The target was a transcriptional regulator from Moraxella, possibly a single domain of it.

Target sequence: MSQRKAIFDYLMTGQTLDNQKAYKLFNMFCLPQRVSDLRLIYGIPVQSCLINLPNGKRFSSYWLERDYIAKVKAGEIESVWGANLATP

Starting nanobody, numbered sequentially along the chain: QVQLQESGGGLVQPGGSLRLSCSASGSTSSIIVMGWYRQALGKQRELVANISKYGYTAYIDSVKGRFTISRDNAKNMVYLQMNSLKPEDTAVYFCNALAPSIIHPDEPDFYWGQGTQVTVSS

All structures and binding changes described here came from computation, not experiment.

## Mutant 1: P100H

Swapping the nanobody's CDR3 proline for histidine was computed to be strongly unfavorable. Pro100 had rested against the target's Val80, Trp81 and Gly82, whereas the mutant had no reliable docked structure. Proline's compact ring may both fit this stretch and hold the loop in shape.

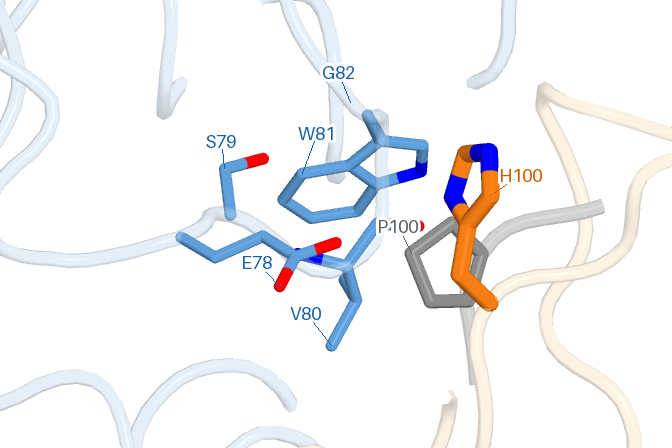
P100H beside target Val80, Trp81 and Gly82, with the old side chain gray, the new one orange and target residues blue. These views use one predicted model apiece and draw its polar contacts as dashes; the description keeps to bonds found in a majority of the models.

## Mutant 2: V33I

This CDR1 swap was computed to be favorable and became the current lead. Val33 had only grazed target Ile41, Tyr42, Gly43 and Val80, but isoleucine, one carbon larger, packed against Tyr42, probably filling a small gap. The binder also gained hydrogen bonds from Asn50 to the target's Ile41 backbone and from the Asp106 backbone to target Ser2.

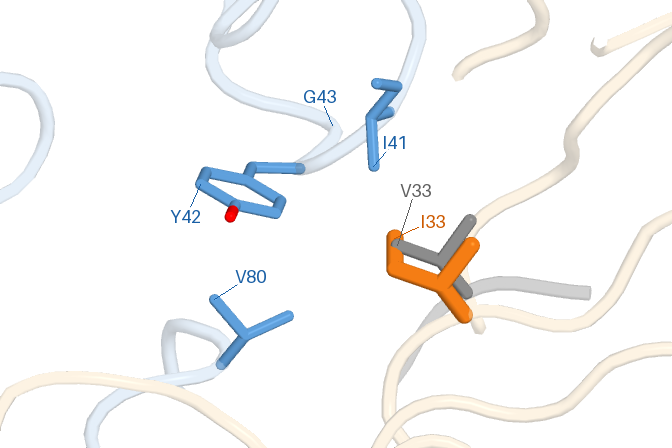
V33I with target Ile41, Tyr42, Gly43 and Val80.

## Mutant 3: L98Y

Tyrosine at CDR3 position 98 was computed to be highly unfavorable. Leucine had sat against a hydrophobic patch formed by the target's Ile41, Tyr42 and Val80. No convincing complex emerged with tyrosine, whose longer, rigid side chain may not fit there.

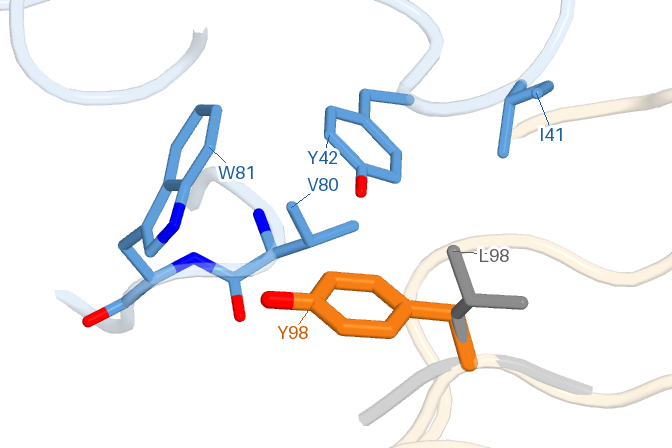
L98Y laid onto the earlier pose, near target Ile41, Tyr42 and Val80.

## Mutant 4: N50Y

The effect of this CDR2 swap was computed to be very unfavorable. The binder's Asn50 had hydrogen-bonded to the backbone of target Leu40 and Ile41, and the mutant's placement was uncertain. A bulky ring probably could not reproduce the short amide's close approach to the main chain.

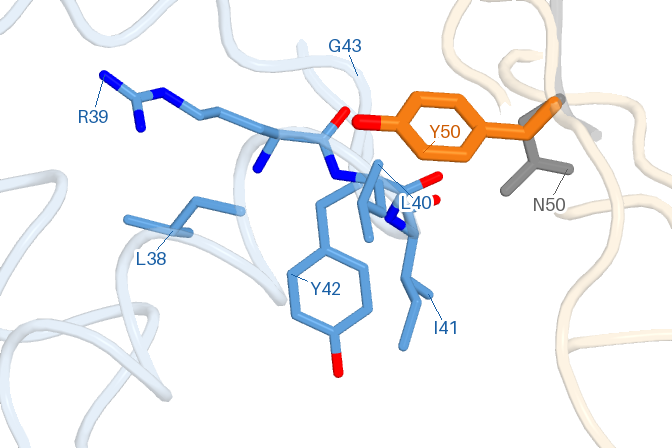
N50Y superimposed on the earlier pose, beside target Leu40 and Ile41.

## Mutant 5: P108L

Leucine in place of CDR3's Pro108 was computed to be strongly unfavorable. The proline had touched target Val80, while the mutant could not be docked with confidence. Both residues are nonpolar, so shape or backbone restraint likely mattered more than greasiness.

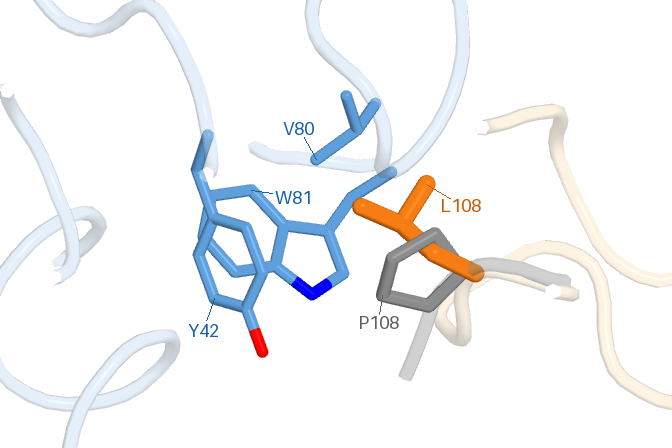
P108L laid onto the earlier pose, near target Tyr42, Val80 and Trp81.

## Mutant 6: F110W

Enlarging this CDR3 aromatic was computed to be sharply unfavorable. The binder's Phe110 had lain against target Ile41 and Tyr42, but tryptophan gave no dependable binding arrangement. Its double ring may have been too wide for the space.

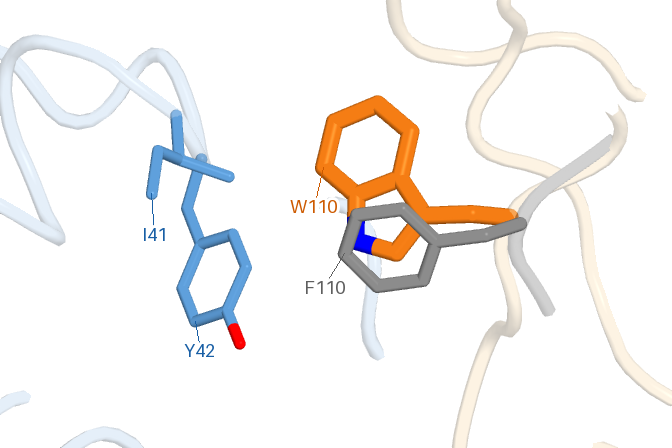
F110W placed on the earlier pose, with target Ile41 and Tyr42.

## Mutant 7: Y56T

This CDR2 swap was computed to be roughly neutral, so the V33I design remained the current lead. Tyr56 had covered target Gly43 and Pro45, while threonine made no lasting contact. Elsewhere, binder Tyr54 stopped packing on target Glu78 and binder Leu98 on target Tyr42, though binder Glu107 gained contact with target Ser2. The ring at position 56 appeared dispensable.

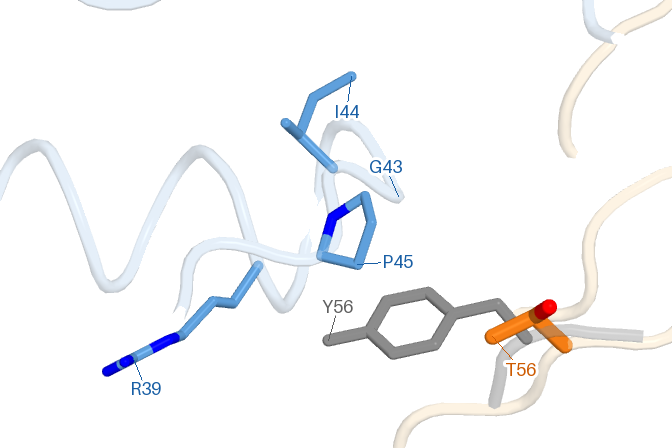
Y56T near target Gly43 and Pro45.

## Mutant 8: S52A

Removing the hydroxyl from CDR2's Ser52 was computed to be favorable, and the swap joined V33I in the current lead. Neither serine nor alanine made steady contact with the target, so the effect was presumably indirect, perhaps a resettling of the loop.

Next door, binder Lys53 formed a salt bridge with target Glu78. Binder Tyr54 gave up its packing and backbone hydrogen bond at Glu78 and bonded to the target's Gly43 backbone instead. The binder's Ile33 also reached target Val80, while its Leu98 lost contact with target Tyr42.

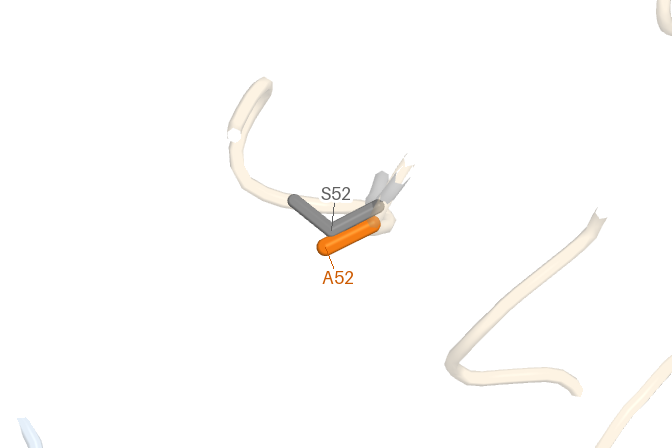
S52A, with no target residue close enough to be drawn.

## Mutant 9: P108E

Glutamate at CDR3 position 108 was computed to be severely unfavorable. In the current lead, Pro108 packed against target Tyr42 and Val80, and the mutant yielded no trustworthy complex. Charge would suit that surface poorly, but leucine had fared badly too, pointing to loss of the proline ring as the shared problem.

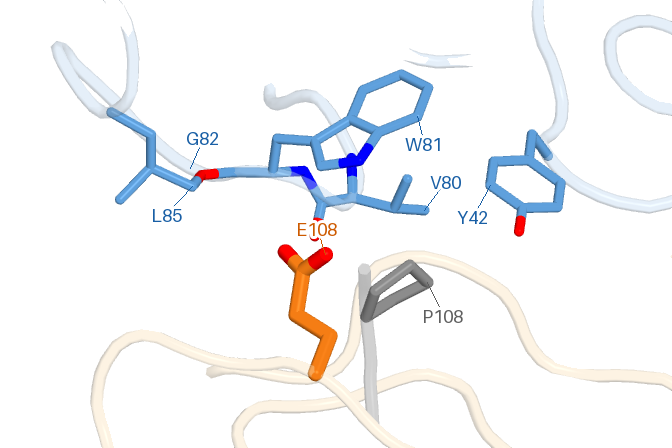
P108E laid onto the earlier pose, near target Tyr42, Val80 and Trp81.

## Mutant 10: P100D

With aspartate at CDR3 position 100, the change was computed to be strongly unfavorable. Proline's fit against target Val80, Trp81 and Gly82 gave way to an uncertain placement. Since both histidine and the smaller aspartate did this, the site seemed to need proline's rigidity or nonpolar surface.

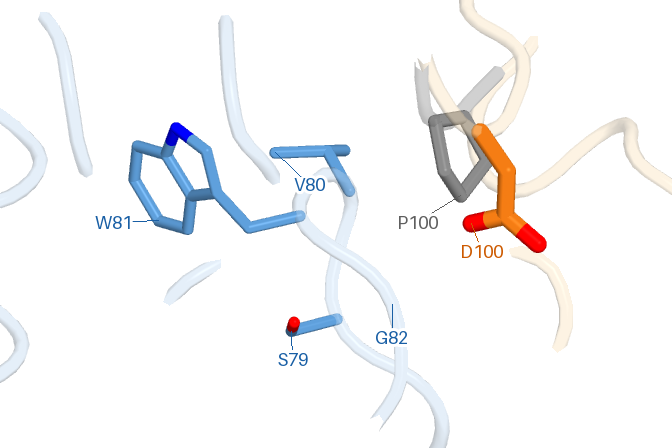
P100D superimposed on the earlier pose, beside target Val80, Trp81 and Gly82.

## Mutant 11: E107L

Trading this CDR3 glutamate for leucine was computed to be highly unfavorable. The binder's Glu107 had hydrogen-bonded to target Ser2 and Tyr42, also packing against Ser2. Leucine's side chain cannot make such bonds, which may explain why no reliable complex was found.

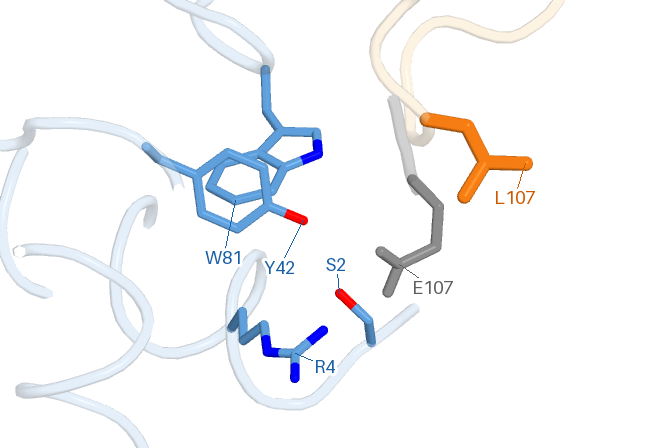
E107L with target Ser2, Arg4 and Tyr42.

## Mutant 12: P105S

Serine at CDR3 position 105 was computed to make little difference and was not kept. Like the proline, it only brushed target Lys5 and Trp81. Binder Glu107 gained a salt bridge with target Arg4, while binder Asp106 lost its hydrogen bond to the target's Met1 backbone. This proline's light contact may explain why it was replaceable.

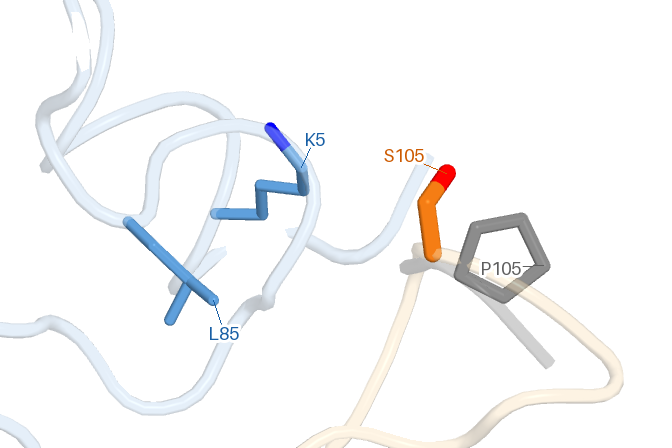
P105S near target Lys5 and Leu85.

## Mutant 13: I32P

Introducing proline into CDR1 was computed to be favorable, giving a current lead that carried I32P, V33I and S52A. Pro32 lay against target Glu78, Ser79 and Val80, just as isoleucine had.

The gains came elsewhere in the binder: Ser30 hydrogen-bonded to target Glu78, Tyr54 packed against target Tyr68, and Leu98 against target Ile41. Proline restricts the backbone, so it may have held CDR1 in a shape that seated the nanobody better.

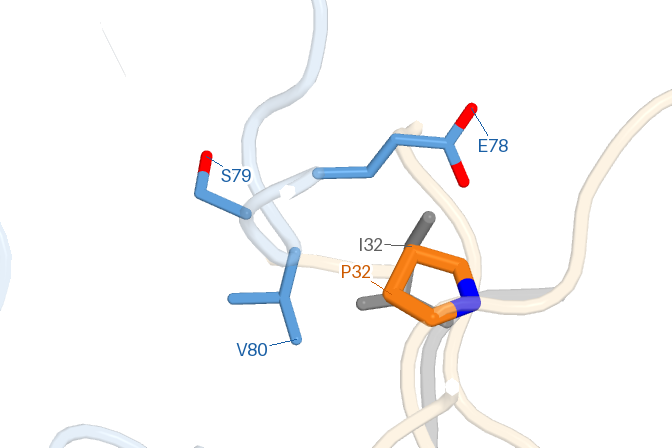
I32P against target Glu78, Ser79 and Val80.

## Mutant 14: P32H

Histidine at the same CDR1 position was computed to be very unfavorable. It kept proline's packing on target Glu78, Ser79 and Val80, and even added hydrogen bonds to Glu78 and the Ser79 backbone. However, binder Ser30 lost its bond to Glu78, and binder Leu98 came away from target Ile41 and Val80. The new local bonds apparently could not repay the disturbed hydrophobic packing.

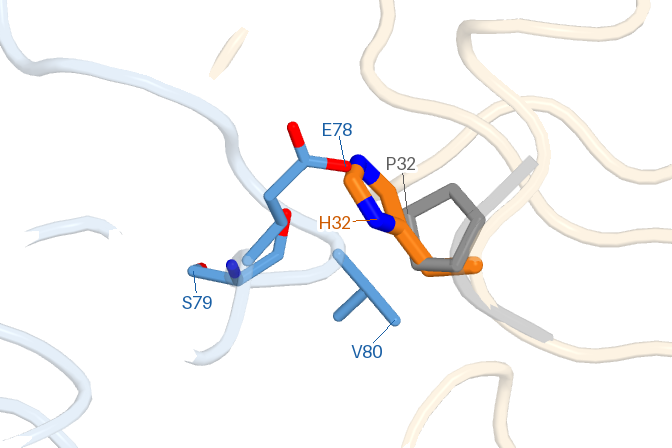
P32H beside target Glu78, Ser79 and Val80.

## Mutant 15: D106E

Lengthening this CDR3 acid was computed to be about neutral, and the current lead stayed. Both residues packed against target Met1, hydrogen-bonded to its backbone, and used their own backbone to bond to target Trp81. Glutamate added contact with target Lys5 and bonded to the target's Ser2 backbone, replacing aspartate's main-chain bond to that residue. The target's N-terminus seemed to accommodate either length.

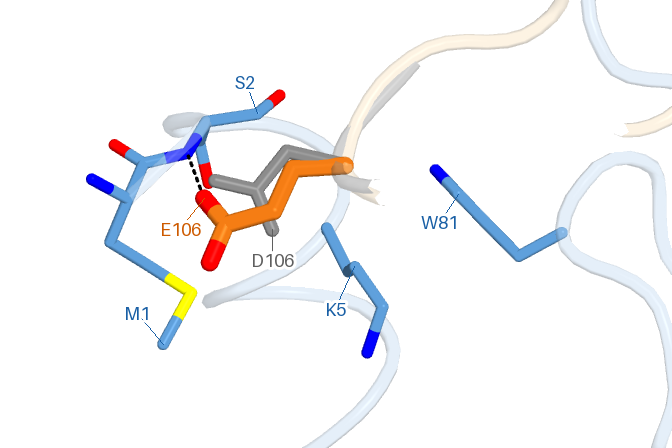
D106E with target Met1, Ser2, Lys5 and Trp81.

## Mutant 16: P108L

Retested in the current lead, leucine at CDR3 position 108 was again computed to be strongly unfavorable. Pro108 had nestled against target Tyr42 and Val80, and the mutant had no credible docked structure. The intervening swaps in CDR1 and CDR2 had evidently not relaxed the preference for proline.

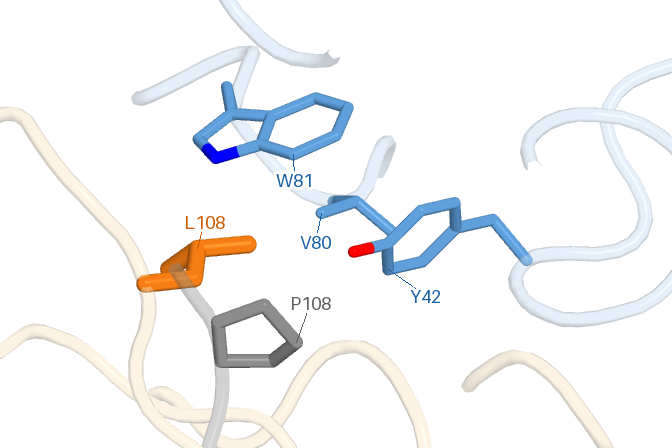
P108L laid onto the earlier pose, beside target Tyr42, Val80 and Trp81.

## What the predictions favored

The best design combined I32P, V33I and S52A. It was computed to be far more favorable than the starting nanobody, with a confidently modelled interface.

Final sequence: QVQLQESGGGLVQPGGSLRLSCSASGSTSSIPIMGWYRQALGKQRELVANIAKYGYTAYIDSVKGRFTISRDNAKNMVYLQMNSLKPEDTAVYFCNALAPSIIHPDEPDFYWGQGTQVTVSS

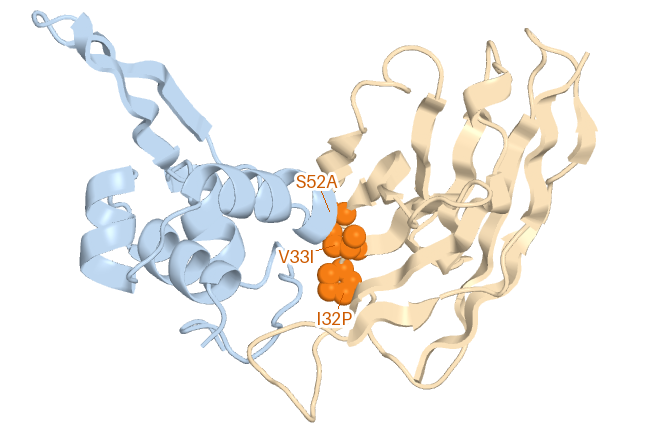
The final complex, with the target pale blue, the binder pale orange and side chains that differ from the start as orange spheres.

The predictions favored closely fitted nonpolar side chains over the target's Ile41, Tyr42 and Val80, supplied by binder Ile33, Leu98, Pro108 and Phe110. A little extra bulk helped at position 33, but larger aromatics at 98 and 110 were heavily penalized. Along the target's Glu78 to Gly82 stretch, proline was preferred at binder positions 32 and 100, as it was at 108, probably for both shape and stiffness.

Around that patch, the models favored specific polar partners: binder Asn50 against the target's Leu40 backbone, Glu107 facing target Ser2, Arg4 and Tyr42, and either acid at binder position 106. Alanine was preferred to serine at binder position 52, and in the final model the binder's Ser30 and Lys53 engaged target Glu78, though neither was varied. Binder positions 56 and 105 tolerated small polar replacements.

The predictions argued against crowding the hydrophobic patch or Asn50's site, replacing the closely packed prolines, making position 107 nonpolar, and adding hydrogen bonds at the expense of Leu98's packing.